Researcher: How does a small protein grip a surface where exposed methionine, valine and leucine sit among charged side chains? The target is ribosomal-protein-S18p-alanine acetyltransferase from Hyphomicrobiales, and the design is a 74-residue minibinder.

Target: MIFDRLWRPPSDAHVIPLRPDHARAMAALHAEAFARPWSAADLEAMTIDPMIVGDGLFLGRDRQPSGFALSRAVLDEAEILTVVIARRHHGKGFGKTLLAAHLGRVMARGVTDIFLEVEEGNRPAIALYEAFDFLHTGRRESYYVKTDGRRVAAQLMRRSSS

Starting binder: STRRLLDSVERRLPEARAELAEARAEAEREGTPEVLAEVAELEAEIEEYEELQRYFARLPERYGPDFLDEPSIQ

Structure prediction before any mutation:
């Protein structure tokens, strides 16, 4: 007898490595999230970069991602370059789904230390990273430029598996 | 920023090169299998790190001159 009333079947969400033909969708997602978005051409180049681990979040039978993560992994270290979920899909656990798979692939490269920089006021992102055992390690003042020209601080975070 | 990863590579290279010079000198005096293996391992490490240096050197050409120092996360 199974009745966990808090349990919901996951959405038909799955995580797949990024390909170059995802770059236009990635650029649209990145532009929704950031004041200085990366171009589709740059994102395409990242999908074929051997040092980049790229993963897309796909819903249902969609052929384009509704979220993505990119990290650069070099030797035993990695830096998360970006994690984006389409705004209409926030608050549904998709960030956890994406990041769980992405960090697994990053660590499969032999990475033992993962670093990131995140906007200080981005509480949902910080909470997500804390749930994956990232710890605060520092702060950079006046680091990110917002669309209105304000500069805001970054929180520096690190996850170690050794 | 991507600069942190490059800095780690660039810190290791001169150290590895000095270690290789010492290992090569020992191999000239007494080229045991253990010393020769150490030389080969250091040569492989240096080649890998030099390839990484070239990789990072190409990033500003591909993404713009300030890329290595750009913020890397939301």
């Amino acid at each position: 007898m199974i009745f966990d009333r808090l349990w919901r079947p996951p959405s038909d969400a799955h995580v797949i490595p990024l390909r170059p033909d995802h770059a236009r969708a990635m650029a649209a997602l990145h532009a929704e999230a950031f004041a200085r978005p990366w171009s589709a051409a740059d994102l395409e180049a990242m999908t074929i970069d051997p040092m980049i681990v790229g993963d897309g979040l796909f819903l249902g039978r969609d052929r384009q991602p509704s979220g993505f993560a990119l990290s650069r992994a070099v030797l035993d270290e990695a830096e998360i370059l970006t994690v984006v979920i389409a705004r209409r899909h926030h608050g549904k656990g998709f960030g956890k789904t994406l990041l769980a798979a992405h960090l697994g692939r990053v660590m499969a490269r032999g990475v033992t230390d993962i670093f990131l920089e995140v906007e200080e006021g981005n509480r949902p992102a910080i909470a997500l990273y804390e749930a994956f055992d990232f710890l605060h390690t520092g702060r950079r003042e006046s680091y990110y430029v917002k669309t209105d020209g304000r500069r805001v601080a970054a929180q520096l975070m690190r996850r170690s598996s050794s | 920023s991507t600069r942190r990863l490059l800095d780690s590579v660039e810190r290791r290279l001169p150290e590895a090169r000095a270690e290789l010079a010492e290992a090569r000198a020992e191999a000239e005096r007494e080229g045991t299998p253990e010393v020769l293996a150490e030389v080969a391992e250091l040569e492989a490490e240096i080649e890998e790190y030099e390839e990484l240096q070239r990789y990072f050197a190409r990033l500003p050409e591909r993404y713009g001159p300030d890329f290595l120092d750009e913020p890397s996360i939301q």

Modeller: It must cover greasy patches while leaving polar groups with partners. All structures and outcomes here are computed from modelled complexes, not measured. Each variant is compared with the template, the best design so far.

Researcher: Binder Tyr55 hydrogen-bonds to target Asp49 and Arg72 and lies against Met51, while binder Glu70 grazes target Trp38. Do glutamine in place of Tyr55 and aspartate in place of Glu70 improve or worsen binding?

Modeller: They greatly worsen predicted binding, leaving no reliable pose. Losing the ring may matter, but the two mutations can't be separated here.

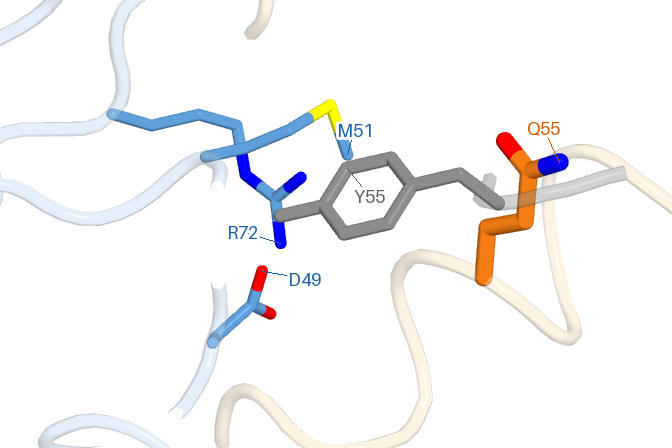
Glutamine (orange) in place of Tyr55 (gray), with target Asp49, Met51 and Arg72 (blue). Here and below, any dashes link polar atoms that lie close in one sampled model; the discussion ignores those that don't recur across predictions.

Researcher: Ser8, in the binder's first helix, just brushes target Glu77. Does alanine in its place lose affinity?

Modeller: Yes, predicted affinity falls, and the binder's placement becomes uncertain. So faint a contact doesn't explain the loss.

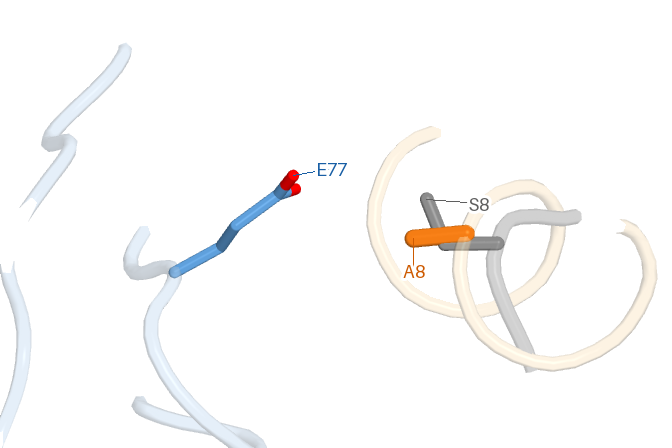
Alanine in place of Ser8, with target Glu77.

Researcher: Binder Leu5 rests on target Arg72 and Glu77, and the binder's terminal Gln74 skims target Val118, Tyr129 and their neighbours. Before I order aspartate in place of Leu5 with asparagine in place of Gln74, does the pair hurt?

Modeller: Yes, modelled binding suffers, with no dependable pose. Repulsion from target Glu77 is plausible, though either mutation could be responsible.

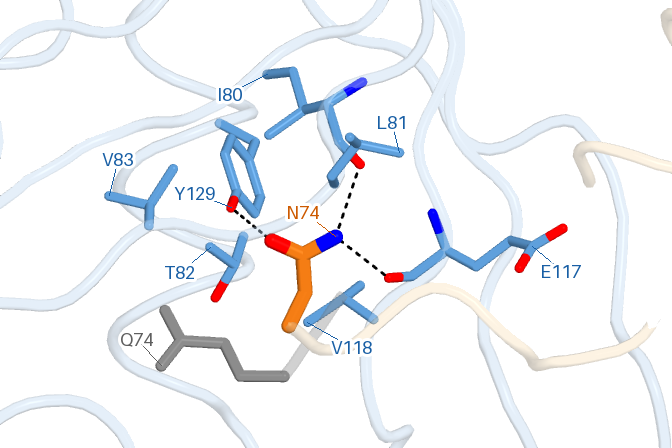
Asparagine in place of Gln74, with target Val83, Glu117 and Tyr129.

Researcher: Is histidine in place of that loosely held Gln74 worth synthesizing for tighter binding?

Modeller: Probably not; predicted binding is about unchanged. Histidine hydrogen-bonds to target Tyr129 and the backbones of Ile80 and Glu117, perhaps only repaying the cost of shedding water.

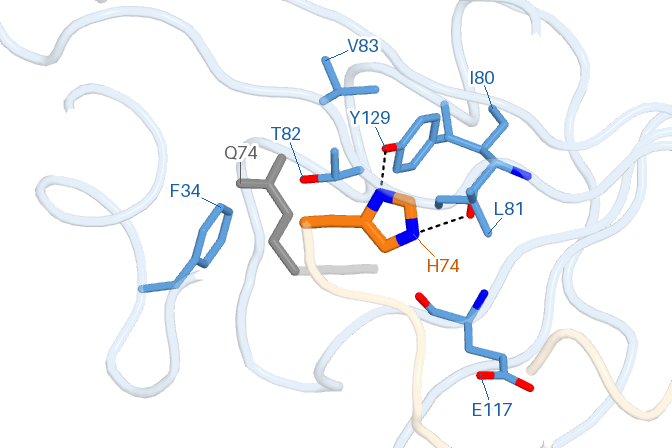
Histidine in place of Gln74, with target Ile80, Glu117 and Tyr129.

Researcher: Phe56, in the binder's second helix, covers target Val74. Is glutamine in its place better or worse?

Modeller: Far worse in the prediction, with no convincing complex. A polar amide is probably a poor cover for valine.

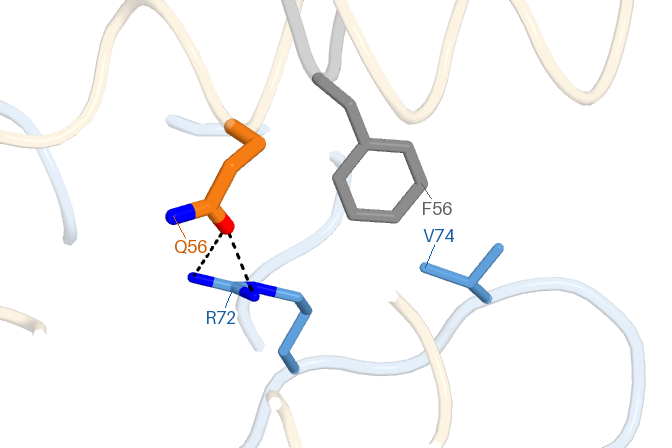
Glutamine in place of Phe56, with target Arg72 and Val74.

Researcher: Does aspartate in place of Leu5 alone, against target Arg72 and Glu77, lose affinity?

Modeller: Yes, computed affinity drops sharply, and no clear pose emerges. Aspartate likely sacrifices nonpolar packing while bringing negative charge to an acidic stretch.

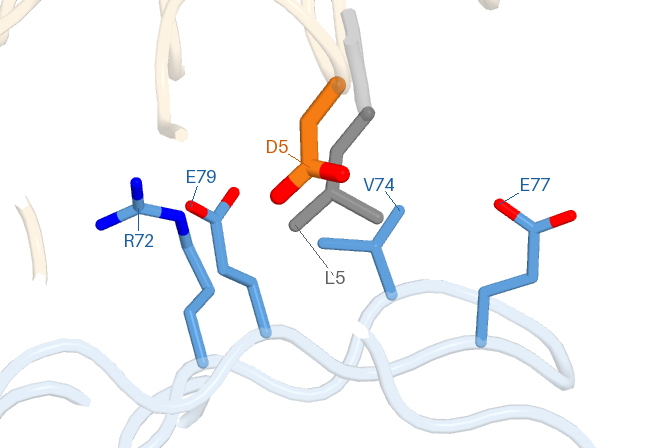
Aspartate in place of Leu5, with target Arg72, Glu77 and Glu79.

Researcher: Before I order arginine in place of Ser8, which hardly reaches target Glu77, does it hurt?

Modeller: No, it's predicted to be essentially neutral, so serine stays. Arginine meets target Leu75 and forms salt bridges with Asp76 and Glu77, but immobilizing a flexible side chain may offset them.

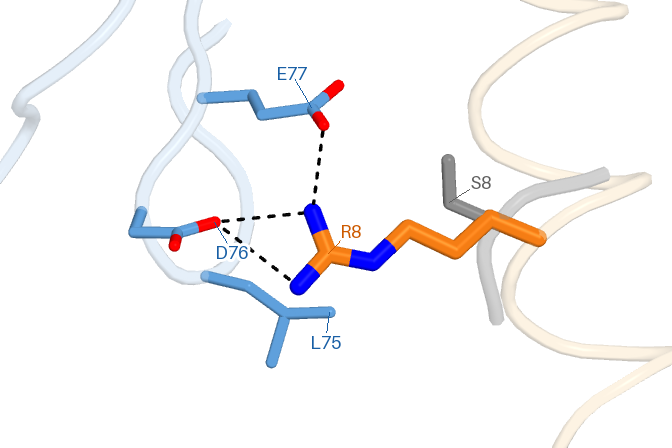
Arginine in place of Ser8, with target Leu75, Asp76 and Glu77.

Researcher: In the binder's tail, Pro71 sits against target Tyr143 and Tyr144, and Ile73 shares a backbone hydrogen bond with target Leu81. Is tyrosine in place of Pro71 with glutamine in place of Ile73 worth making?

Modeller: No, it's expected to bind worse, and its pose is unresolved. Losing proline could loosen the tail, but neither mutation is isolated.

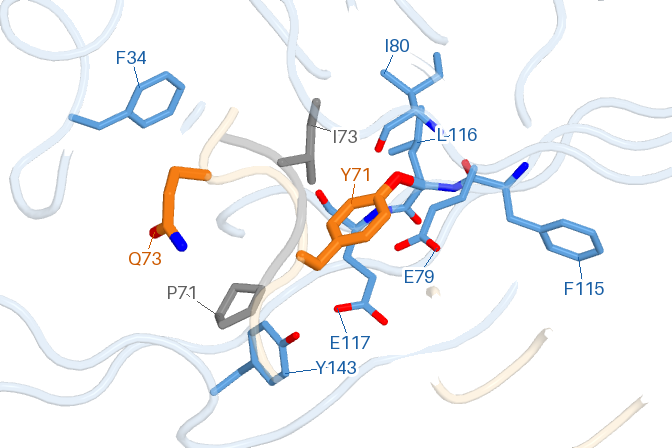
Tyrosine in place of Pro71 and glutamine in place of Ile73, with target Phe34, Glu117 and Tyr143.

Researcher: Binder Tyr63 contacts target Asp42, Ala45 and Met46, and binder Phe67 shares that methionine. Do histidine in place of Tyr63 and glutamate in place of Phe67 help or harm?

Modeller: They severely harm predicted binding, leaving no trustworthy pose. Together they probably strip hydrophobic cover from the methionine.

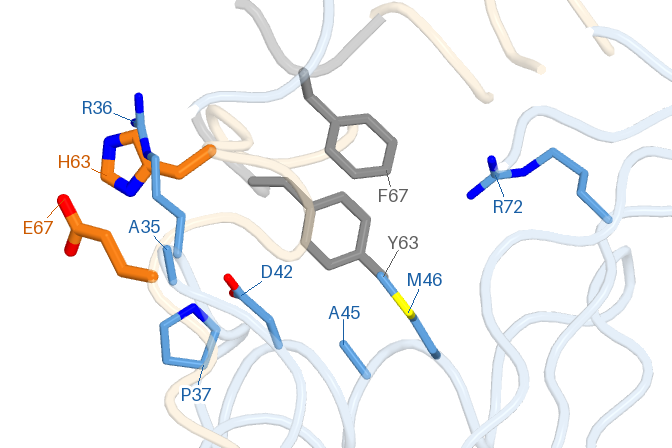
Histidine in place of Tyr63 and glutamate in place of Phe67, overlaid on the template's pose, with target Asp42, Ala45 and Met46.

Researcher: Does valine in place of Tyr63, on that same target helix, lose affinity?

Modeller: Yes, a large loss is predicted, with no settled placement. Valine is greasy but probably too short, and it suits helices poorly.

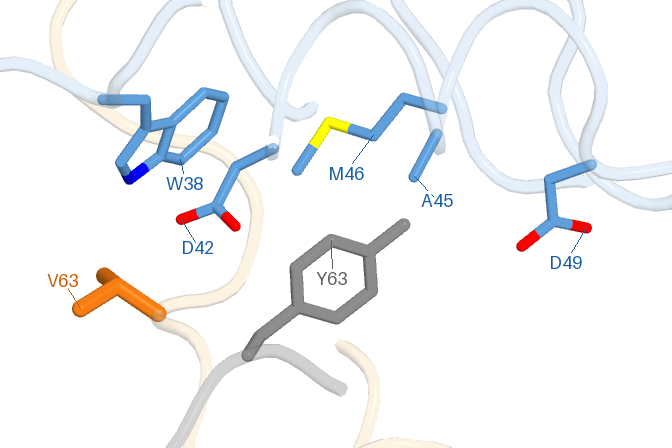
Valine in place of Tyr63, overlaid on the template's pose, with target Asp42, Ala45 and Met46.

Researcher: Binder Ile73 holds target Leu81 only through its backbone. Before I order arginine in its place, does that hurt?

Modeller: No, it's predicted to help, and this variant becomes the template. Arginine keeps that bond, lies against target His30, Phe34, Arg36 and Trp38, and hydrogen-bonds to the Arg36 backbone. Its length and flat, charged tip likely suit these aromatic surroundings.

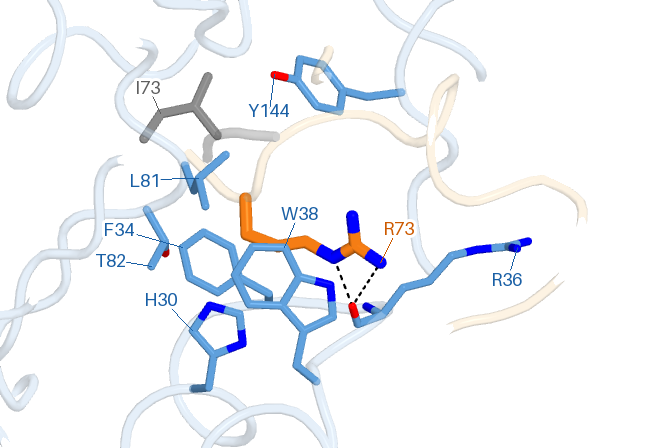
Arginine in place of Ile73, with target His30, Phe34, Arg36 and Trp38.

Researcher: Is aspartate in place of Phe67, which leans on target Met46, worth synthesizing?

Modeller: No, it's expected to bind far worse, with no credible pose. A short carboxylate probably can't replace a ring against methionine.

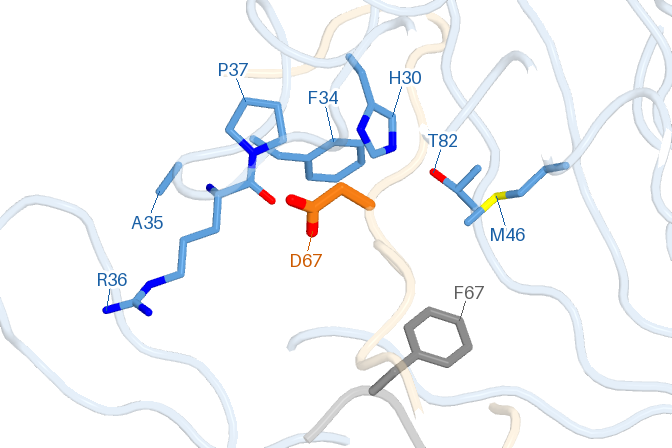
Aspartate in place of Phe67, overlaid on the template's pose, with target Arg36 and Met46.

Researcher: Binder Ser72 touches target Leu81 and hydrogen-bonds to Glu117 and Tyr144. Does lysine in its place improve or worsen binding?

Modeller: It worsens modelled binding. Lysine lies along target Glu79 and Leu81 but loses the bonds to Glu117, suggesting that a small hydroxyl fits better.

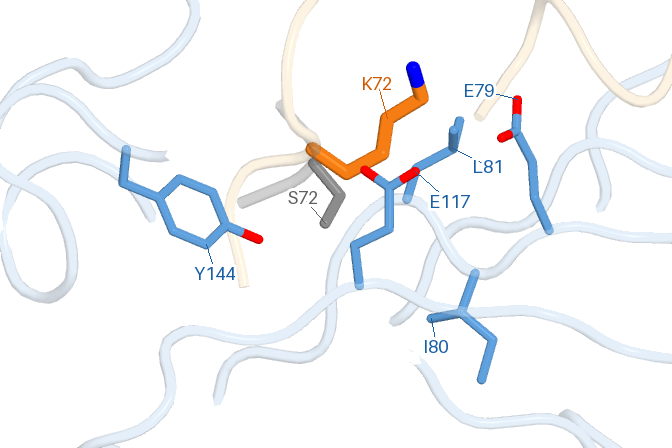
Lysine in place of Ser72, with target Glu79, Leu81, Glu117 and Tyr144.

Researcher: Does tyrosine in place of Phe67, on target Met46, lose affinity?

Modeller: No, it gains predicted affinity and is carried forward. Tyrosine trades the methionine contact for a hydrogen bond to target Arg72. The ring probably positions the hydroxyl in a way that the acidic replacements can't imitate.

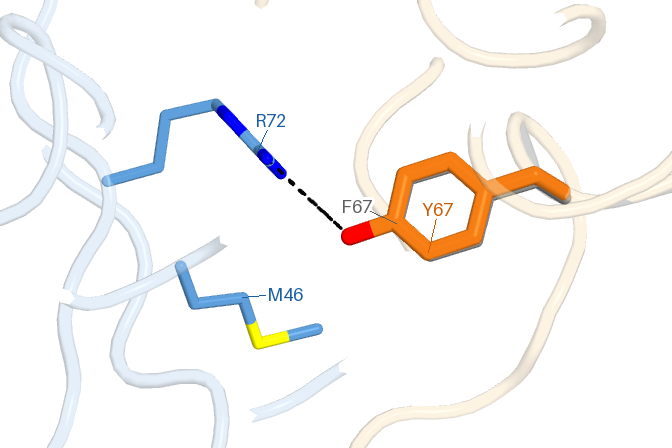
Tyrosine in place of Phe67, with target Met46 and Arg72.

Researcher: Binder Glu70 now forms a salt bridge with target Arg36. Before I order tryptophan in its place, does that hurt?

Modeller: Yes, predicted binding suffers. Tryptophan settles against target Trp38, which apparently doesn't repay the lost charge pair.

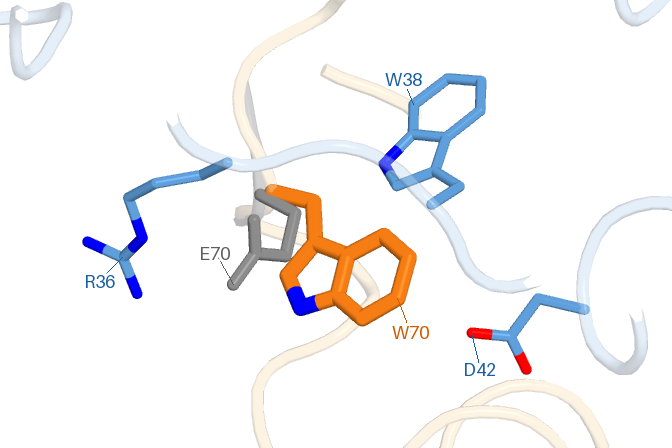
Tryptophan in place of Glu70, with target Arg36, Trp38 and Asp42.

Researcher: Binder Arg4 rests on target Phe115. Is valine in place of Arg4, with aspartate in place of the salt-bridging Glu70, worth making?

Modeller: No, it's predicted to bind worse. Valine retains the contact, while aspartate scarcely reaches target Arg36. The lost bridge is a plausible cause, though both mutations are in play.

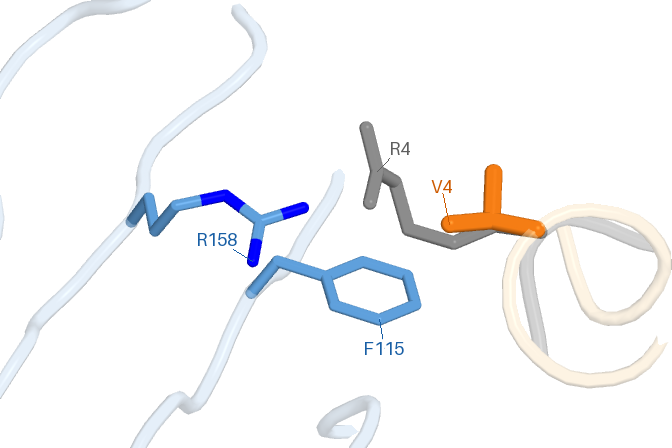
Valine in place of Arg4, with target Phe115 and Arg158.

Researcher: Does aspartate in place of Glu70 alone, opposite target Arg36, improve or worsen binding?

Modeller: It greatly worsens computed binding, and the pose is uncertain. With the charge unchanged, reach seems to be what matters. Why the double mutant fares less badly is unclear.

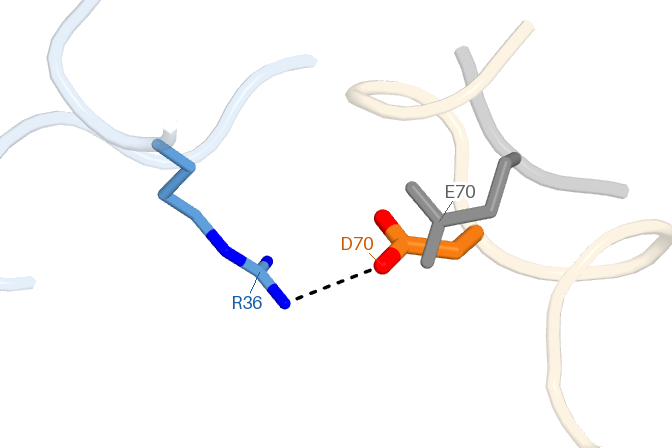
Aspartate in place of Glu70, with target Arg36.

Researcher: Binder Glu45, in the second helix, has no steady target partner. Binder Gln74 now hydrogen-bonds to target Tyr129 and the backbones of Ile80, Glu117 and Glu119. Does alanine in place of Glu45 with asparagine in place of Gln74 lose affinity?

Modeller: No, predicted affinity rises, and both enter the template. Asparagine bonds to the backbone of target Val83 instead of Ile80, and binder Arg12 gains salt bridges to target Asp76 and Glu77. The shorter amide may fit better, or removing glutamate may free that arginine; neither earns sole credit.

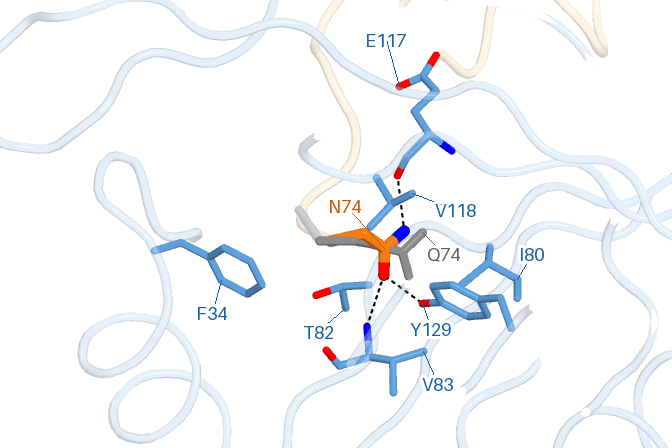
Asparagine in place of Gln74, with target Ile80, Val83, Glu117 and Tyr129.

Researcher: Binder Thr2 sits against target Arg72. Before I order tryptophan in its place, does that hurt?

Modeller: Yes, predicted binding suffers badly. Tryptophan reaches target Trp38 and Leu81 instead, while binder Tyr63 loses target Met46 and binder Ser72 loses a bond to target Glu117. Its bulk probably unsettles the surrounding interface.

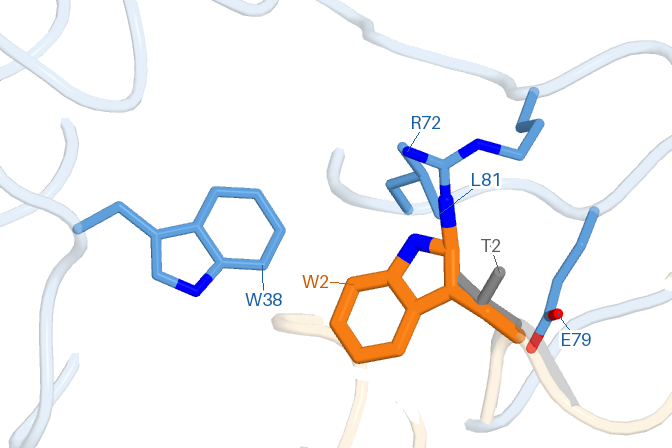
Tryptophan in place of Thr2, with target Trp38, Arg72 and Leu81.

Researcher: Which design is best overall?

Modeller: The one carrying Ala45, Tyr67, Arg73 and Asn74. It's predicted to bind far better than the start, with a confidently modelled interface.

Final binder: STRRLLDSVERRLPEARAELAEARAEAEREGTPEVLAEVAELEAAIEEYEELQRYFARLPERYGPDYLDEPSRN

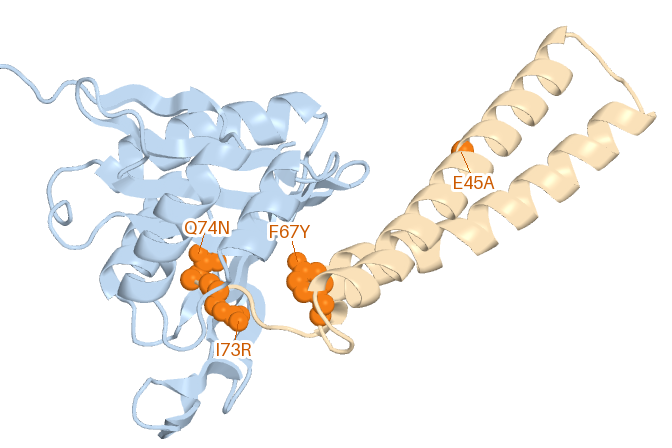
The final complex, with the target pale blue, the binder pale orange and the mutated side chains as orange spheres.

Researcher: What does this target want from a binder?

Modeller: On the binder's helices, the predictions favor nonpolar or aromatic side chains: Leu5 against target Arg72 and Glu77, Phe56 over target Val74, and Tyr63 on target Met46. Binder Tyr55 and Tyr67 both offer hydrogen bonds to target Arg72, though Tyr55 is never changed alone.

In the binder's tail, they favor carefully matched lengths: Glu70 reaching target Arg36, a small Ser72 bonding to target Glu117, and a long Arg73 among the target's aromatic rings. Binder position 74 accommodates glutamine, histidine or asparagine, all able to bond to the target's backbone.

They disfavor acids at binder positions 5 and 67, alanine at 8, loss of the large rings at 56 and 63, a shortened or uncharged residue at 70, and bulk at 2 or 72. Added contacts alone don't ensure better predicted binding, especially when they displace existing ones.